# Fitting a minibinder to a Streptomycetaceae anti-sigma factor antagonist

The surface covered by the binder was a largely helical face of an anti-sigma factor antagonist from Streptomycetaceae. Serines and hydrophobic side chains formed its middle, with a loop tyrosine and an aspartate on one flank and arginines on another. The binder was a helical protein of 70 residues.

Target sequence: MTTLPPPALRITVTRGARELTVDVAGDLDYDTVDHLVETVSEQLARHPEVRGVRLDFAELSWIDSVGLSALLMIHRRTRAVGGVLYLENRPALLERLLRQTGTLGHLTARPGRDEGATGANVT

Starting binder: QPPSMYAYIVDYIEENPDELKKFKTEEEIKEFLKGALKKYREIYGPDYDVSEEAVINFALNFVKKVLRRR

Co-folded model of the target and the binder:
């Protein structure tokens, strides 16, 4: 029996009550980014009750700058519908990319809650 | 806080889809993207921790993905 090689990017979508969890396995690059962006965008369009998008990178093998552009687009589209993006289980290569490009804070920011971190409760 | 140049230029591209449709060459697209970073510097100042050439190459590859389906 002939088997096909696994796809370079494998996506698993799980929906909770108001959250979308997306397991991102394999390579996120020029050849694969459209699949992820289109999958998330369709889920957001079909399920307007979604308030959180959780991208799980535990099995991410590779990402480059084109892959970063996909995360930035997903962030824009999630915020456009009032949702919050979470980047979970980030491997070291993703963490380095986000820090080197200065995008970590942008991609993990929560609307309206993060500005309360100043601790202005002193006199 | 200034946004990342990477985040800014993606926003710029997404906010100007009709401009991108006009361009026939990679060099025209590069000039458009350089204009985006010029506007970034006018608003936020330069970011010396980031290579603008790296940001342009990043954005160019992203634009090629978007325009390839036209």
């Amino acid at each position: 029996m002939t088997t096909l090689p696994p796809p370079a990017l494998r996506i698993t979508v799980t929906r909770g009550a108001r959250e979308l969890t997306v397991d991102v396995a394999g390579d996120l690059d020029y050849d694969t980014v459209d699949h992820l962006v289109e999958t998330v965008s369709e889920q957001l369009a079909r399920h307007p009750e979604v308030r959180g998008v959780r991208l799980d990178f535990a099995e991410l093998s590779w990402i480059d700058s084109v892959g970063l552009s996909a995360l930035l687009m997903i962030h824009r589209r999630t915020r456009a519908v009032g949702g919050v993006l979470y980047l979970e289980n980030r491997p070291a290569l993703l963490e380095r990319l986000l820090r080197q490009t200065g995008t970590l804070g942008h991609l993990t920011a929560r609307p309206g809650r993060d500005e309360g971190a100043t601790g202005a409760n002193v006199t | 806080q200034p946004p990342s140049m990477y985040a800014y230029i993606v926003d710029y591209i997404e906010e100007n889809p009709d401009e991108l449709k006009k361009f026939k060459t990679e060099e025209e697209i590069k000039e458009f993207l350089k204009g985006a970073l010029k506007k970034y510097r006018e608003i936020y100042g330069p970011d010396y921790d980031v290579s603008e050439e790296a940001v342009i190459n990043f954005a160019l590859n992203f634009v090629k993905k978007v325009l390839r389906r036209r």

All structures here were computed, and the effect of each swap was inferred from a model's assessment of the interface rather than measured.

The starting binder used mainly helices 1 and 4. Helix 1 and the loop before it ran from target T101, T103 and H106 to target L72 and R76. Helix 4 set F58 and F62 against the central target helix, then reached target Y30 with K65 and R68. Each variant was built on and compared with the baseline, meaning the best design up to that point.

## G35→K/N61→G/K65→M

Binder G35, in helix 3, had no stable contact with the target. In helix 4, N61 grazed target Y30 and V66, while K65 lay against target Y30, hydrogen-bonded to its backbone and formed a salt bridge with target D34. Applied to the baseline, these swaps were predicted to disfavor binding.

M65 kept only the packing, and neither K35 nor G61 engaged the target. Lost polar contacts or a helix loosened by glycine could have been responsible. The variant was dropped.

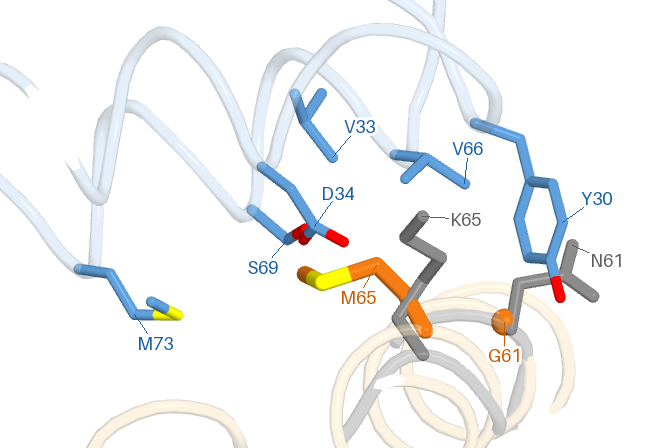
K65→M and N61→G near target Y30, V33, D34 and V66, with old side chains gray, new ones orange and target residues blue. Each close-up shows one of several predicted models, with close polar atoms joined by dashes; the discussion ignores those that don't recur across predictions.

## R69→M

Binder R69, in the tail after helix 4, only brushed target D34. The model's verdict on methionine was a probable impairment.

M69 made glancing contact with target Y30, but binder R68 lost both its hydrogen bond and its packing there. In this background, the cost probably came through that neighbor. The starting design remained the baseline.

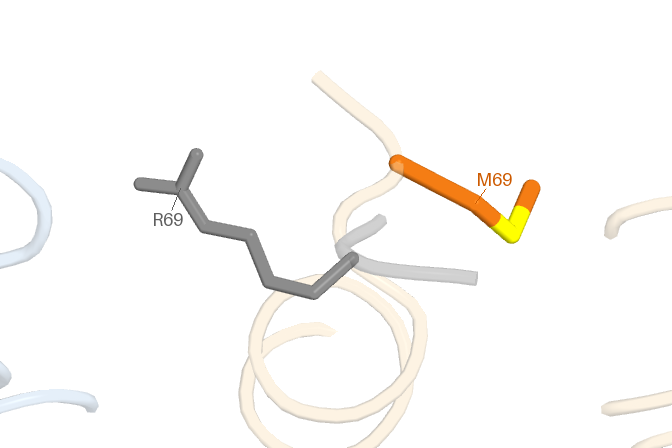
R69→M, with the old binder superimposed on the new pose.

## D11→N/K65→T

Binder D11, in helix 1, leaned on target R76 and paired with its charge, and binder K65 linked target Y30 and D34. Swapped into the baseline, the pair boosted predicted binding and was carried forward.

N11 hydrogen-bonded to target R76, and T65 rested against target Y30. Binder R68 moved its hydrogen bond to that tyrosine's backbone, where K65 had bonded before. A shorter residue at 65 may have made room for the arginine, although the two swaps were not separated here.

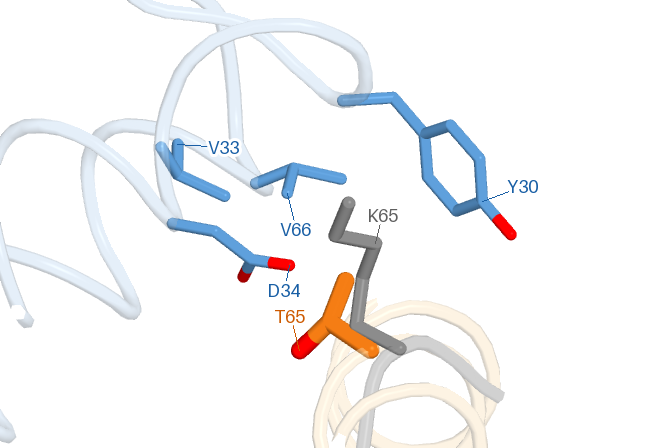
K65→T beside target Y30, V33, D34 and V66.

## T65→K/R69→M

Binder T65 touched target Y30, and R69 now formed a salt bridge with target D34, close to the like charge of target R77. In the model, these swaps appeared to leave the binder much worse at binding, and they were discarded.

K65 recovered its original contacts, but the pose shifted, M69 hardly reached the target, and binder R68 came away from target Y30. Either swap could have disturbed this end of the interface.

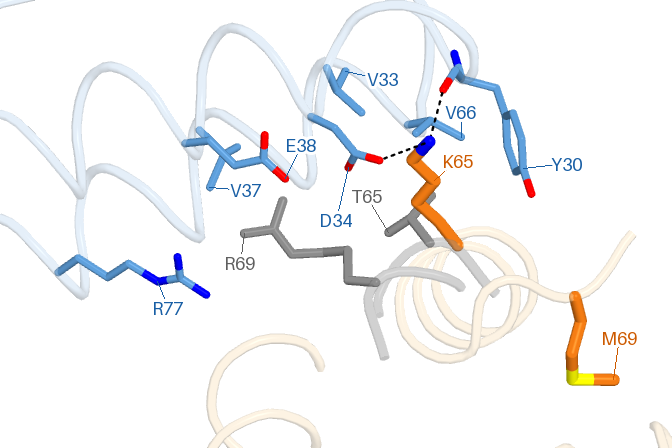
T65→K and R69→M with target Y30, D34, V37 and R77.

## T65→K

Here lysine alone replaced the binder threonine lying against target Y30. Its predicted affinity trailed the baseline's by a wide margin.

The model could not place the binder with confidence, so there were no contacts to interpret. Still, the single swap showed that position 65 mattered in its own right, and threonine stayed.

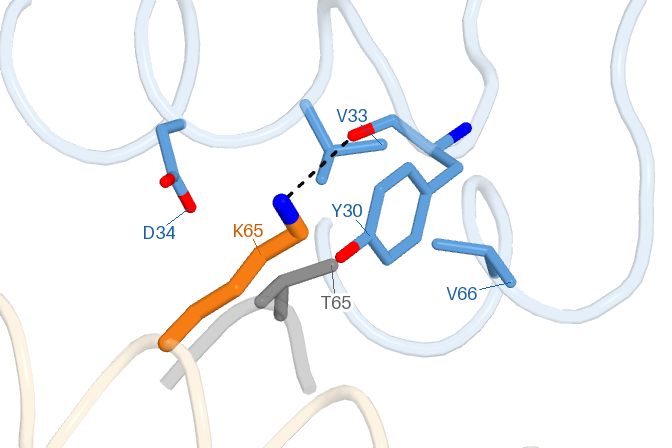
T65→K near target Y30, V33, D34 and V66.

## P17→V

Binder P17, in helix 2, made no lasting contact with the target. Valine there was predicted to disfavor binding and was not kept.

V17 was equally uninvolved, and binder N11 gained packing against target R76, so the contacts did not explain the loss. Proline's restricted backbone may have helped set the turn between the first two helices.

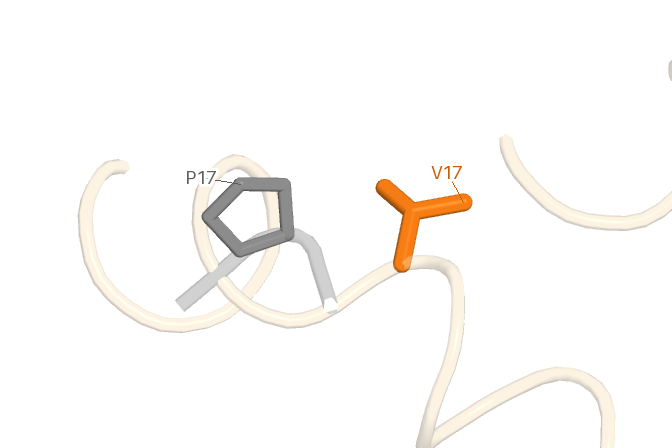
P17→V, with no target residue near enough to draw.

## P2→N/P3→Y/T65→K

The two prolines in the binder's opening loop had no regular partners, while T65 met target Y30. The computed result was a probable impairment, and a large one.

N2 grazed target V122, Y3 lay on target H106, and K65 contacted target Y30 and V33. The binder shifted, breaking the hydrogen bond from its S4 to target T101 and the hold of its R68 on target Y30. Lysine alone could have accounted for the loss, leaving the loop swaps unresolved. None was retained.

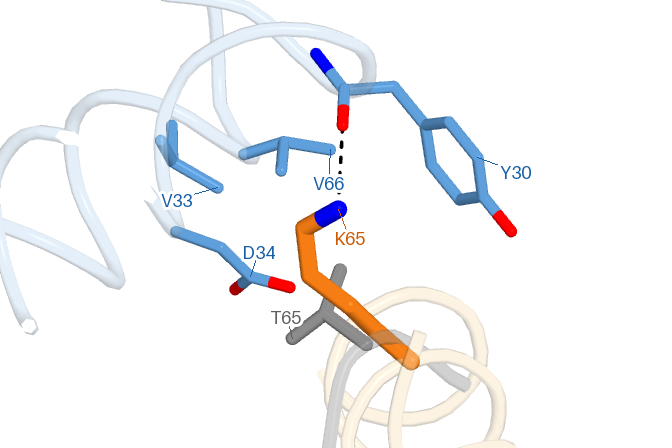
T65→K against target Y30, V33, D34 and V66.

## E15→D/T65→K

Binder E15, in helix 1, formed a salt bridge with target R76, and T65 sat against target Y30. Together, the swaps severely impaired modelled binding, so the baseline stood.

D15 preserved the bridge. K65 again engaged target D34 and the Y30 backbone, and binder R68 lost exactly those interactions. That suggested two long, positive side chains competing for the same partners.

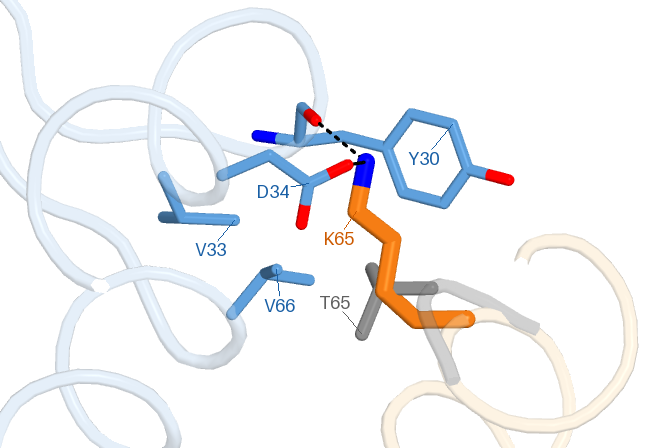
T65→K with neighboring target residues Y30, V33, D34 and V66.

## F58→M/F62→E

In binder helix 4, F58 covered target S65, L68 and S69, and F62 covered target S69 and M73. In the model, this variant appeared far worse at binding and was set aside.

No reliable pose emerged. Burying a carboxylate against an uncharged patch is generally costly, which made E62 a plausible culprit, but losing the ring at 58 may also have mattered.

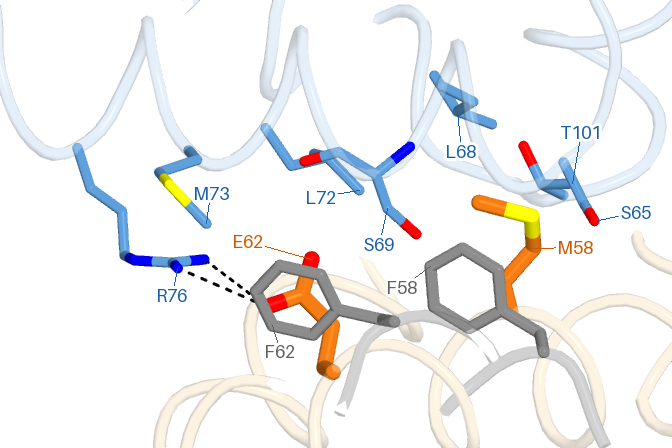
F58→M and F62→E facing target S65, L68, S69 and M73.

## Y6→H/A7→T/R68→M

In binder helix 1, Y6 touched target T101 and A7 touched target H106, while R68 in helix 4 held target Y30 and D34. The expected affinity fell far short of the baseline's, and the variant was dropped.

Again the placement was too uncertain to read. Methionine can reproduce neither arginine's salt bridge nor its side-chain hydrogen bonding, though the helix 1 swaps could have contributed too.

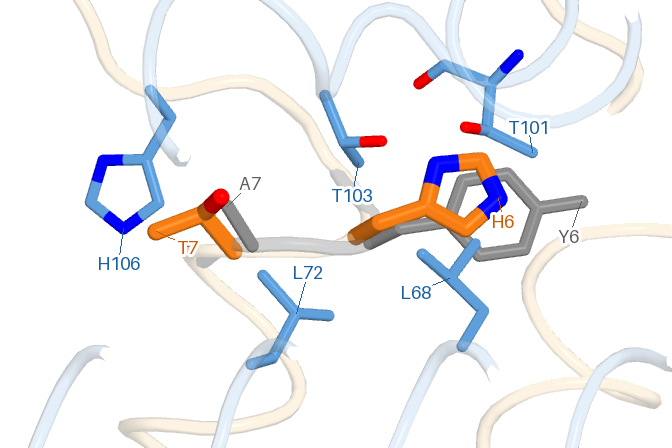
Y6→H and A7→T near target T101, T103 and H106.

## P2→N/N11→D/F62→V

Binder P2 had no consistent partner, N11 hydrogen-bonded to target R76, and F62 lay over target S69 and M73. Applied to the baseline, the three swaps were predicted to favor binding, and all were carried forward.

N2 stayed free, D11 restored the salt bridge to target R76, and V62 touched only target S69. Along helix 4, binder N61, K64 and T65 gained packing against target V66, Y30 and V33 respectively, while F58 lost target L68. The smaller valine may have let the helix settle differently, but the restored charge was also a credible explanation.

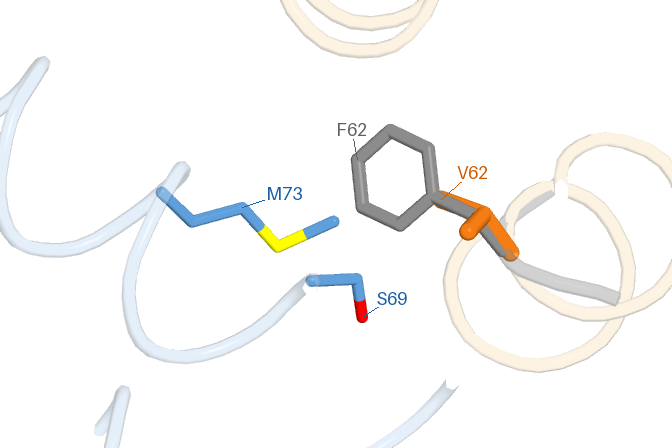
F62→V beside target S69 and M73.

## K34→E/A59→G/R69→M

Binder K34 in helix 3 and A59 in helix 4 lacked stable target contacts, whereas R69 paired with target D34 near target R77. The prediction was a probable wash, and the baseline was unchanged.

E34 and G59 remained uninvolved, and M69 nestled against target D34, V37 and M73. Binder R68 gained a hydrogen bond to target Y30, while V62 and T65 each lost some packing. Methionine's nonpolar contacts, absent when it was tried earlier, may have offset the missing salt bridge.

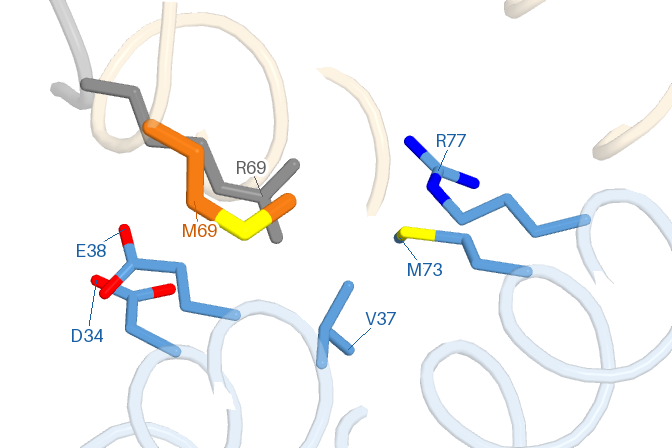
R69→M among target D34, V37, E38, M73 and R77.

## F23→L/T65→V/R69→Q

Binder F23 sat in a loop outside the interface, T65 touched target Y30 and V33, and R69 bridged to target D34. Swapped in together, the three left predicted binding about the same and were not adopted.

L23 made no stable contact, V65 packed as threonine had, and Q69 hydrogen-bonded to target D34. Since valine shares threonine's shape but lacks its hydroxyl, a compact, branched side chain seemed to be what suited position 65.

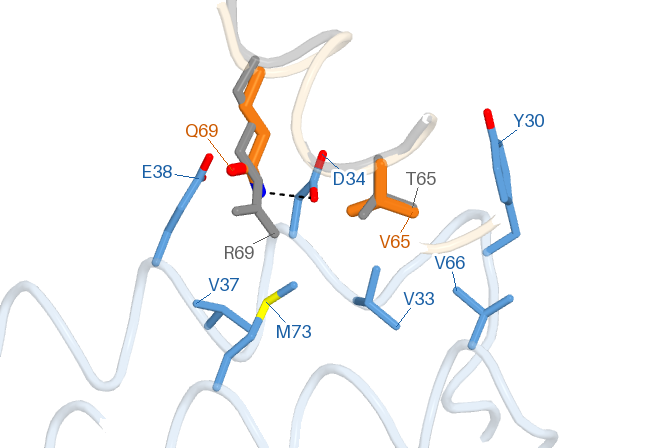
T65→V and R69→Q with target Y30, V33, D34 and V37.

## T65→K

This swap was now made with binder V62 in place and T65 touching both target Y30 and V33. In the model, it appeared to leave the binder much worse at binding, and T65 was retained.

K65 took up target D34 and the Y30 backbone, while binder R68 lost target Y30 and binder V62 lost target S69. The lysine's attractive contacts apparently came at its neighbors' expense.

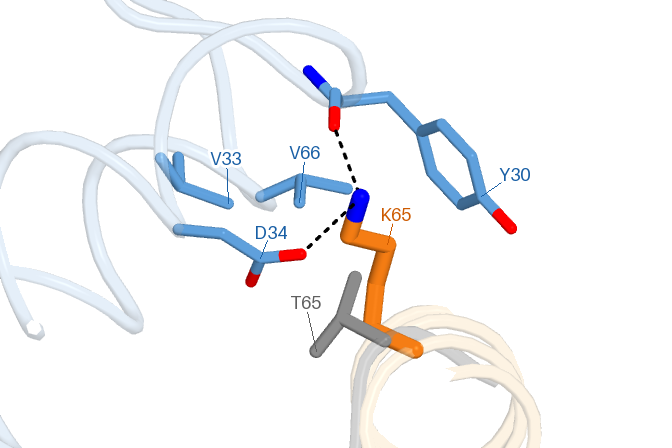
T65→K alongside target Y30, V33, D34 and V66.

## E15→D

Binder E15 both lay against target R76 and paired with its charge. The predicted affinity with aspartate exceeded the baseline's, making this variant the new baseline.

D15 kept the salt bridge and gave up the packing. No new contact explained the gain, though a shorter side chain may sacrifice less freedom in forming the same ion pair. The earlier loss with E15→D/T65→K therefore probably belonged to the lysine.

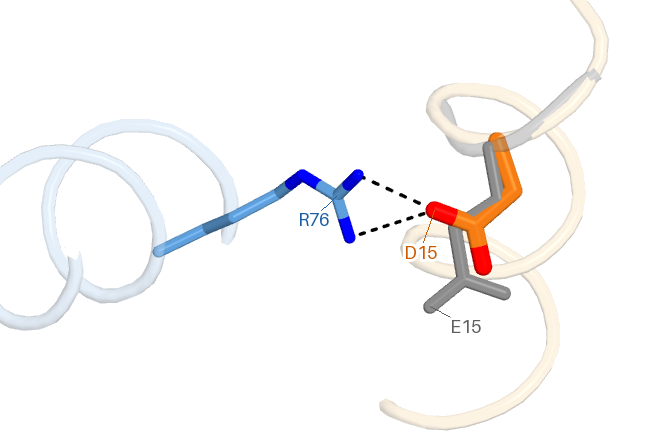
E15→D next to target R76.

## D15→Y/K64→Y

Binder D15 paired with target R76, and K64 in helix 4 rested on target Y30. The two tyrosines were predicted to disfavor binding strongly and were rejected.

Y15 lay against target R76 without a complementary charge, Y64 scarcely reached target Y30, and binder T65 lost target V33. Binder E14 picked up a salt bridge to target R76, apparently too little to compensate. The lost charge, the added bulk or both could have been at fault.

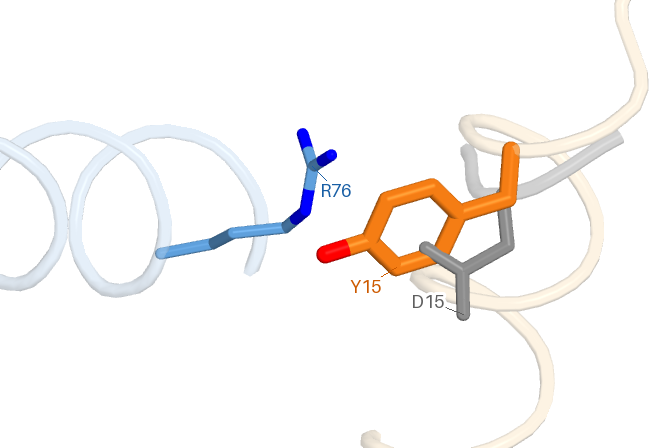
D15→Y next to target R76.

## S4→L/F58→L/R68→K

Binder S4, just before helix 1, hydrogen-bonded to the backbone of target T101 and touched target G102 and T103. F58 covered target S65 and S69, and R68 held target Y30 and D34. The computed verdict was a probable, severe impairment, so none was kept.

In a shifted pose, L4 traded the hydrogen bond for packing against target H106, L58 met target L68, S69 and L72, and K68 had no stable partner. Losing polar anchors at both ends may have let the binder slide, but no single swap could be blamed.

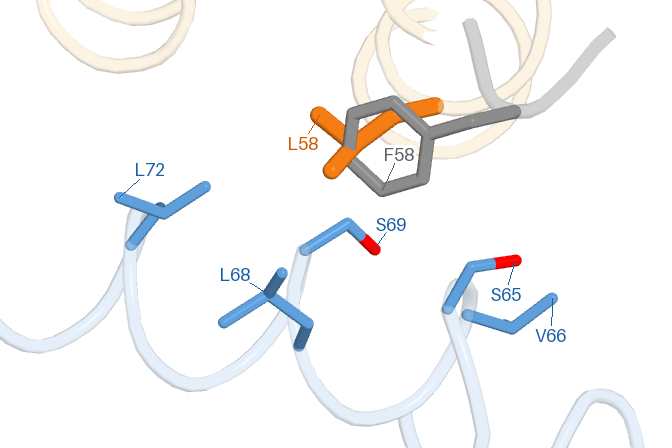
F58→L facing target S65, V66, L68, S69 and L72.

## E14→Q

Binder E14, in helix 1, lay across target M73 and R76 and formed a salt bridge with target R77. Swapped into the baseline, glutamine impaired predicted binding, and E14 stayed.

Q14 kept the packing but lost the bridge, while binder D11 gained a backbone hydrogen bond to target R76. Because glutamine is nearly the same size as glutamate, the missing charge was the likeliest cause.

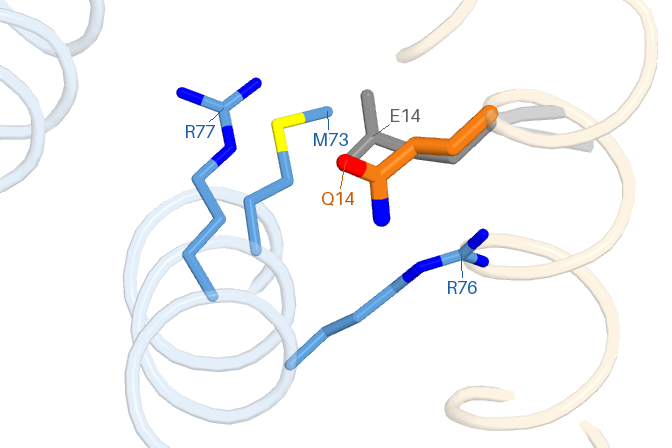
E14→Q with target M73, R76 and R77.

## What this target wants from a binder

The best design carried P2→N/E15→D/F62→V/K65→T, with position 11 back at its original aspartate. It was predicted to bind far better than the start, through a confidently modelled interface.

Final binder: QNPSMYAYIVDYIEDNPDELKKFKTEEEIKEFLKGALKKYREIYGPDYDVSEEAVINFALNVVKTVLRRR

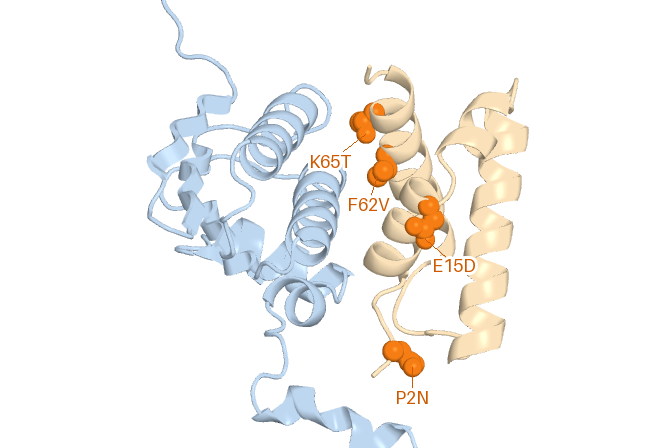
The final complex, with the target pale blue, the binder pale orange and side chains that differ from the start as orange spheres.

On binder helix 1, the predictions favored acidic side chains facing the target's arginines: D11 and D15 for target R76, and E14 for target R77. Single swaps supported the charge at 14 and the shorter acid at 15. Binder S4, Y6 and A7 covered the target's T101 to H106 stretch and were changed only in combinations, which fared poorly. Binder V10, against target L72 and M73, was never varied.

On binder helix 4, the favored arrangement had an aromatic F58 and a small hydrophobic V62 over the target's serines, with N61 against target V66 and K64 against target Y30. The clearest preference was for a short, branched residue at 65, apparently leaving R68 free to engage target Y30 and D34. Binder position 69 seemed more tolerant in the later background, where methionine and glutamine each appeared in a neutral variant.

Above all, the predictions argued against lysine at binder position 65, even when it made a salt bridge of its own. They also disfavored valine in place of P17, and combinations that put a charge at 62, placed tyrosines at 15 and 64, or removed the arginine at 68.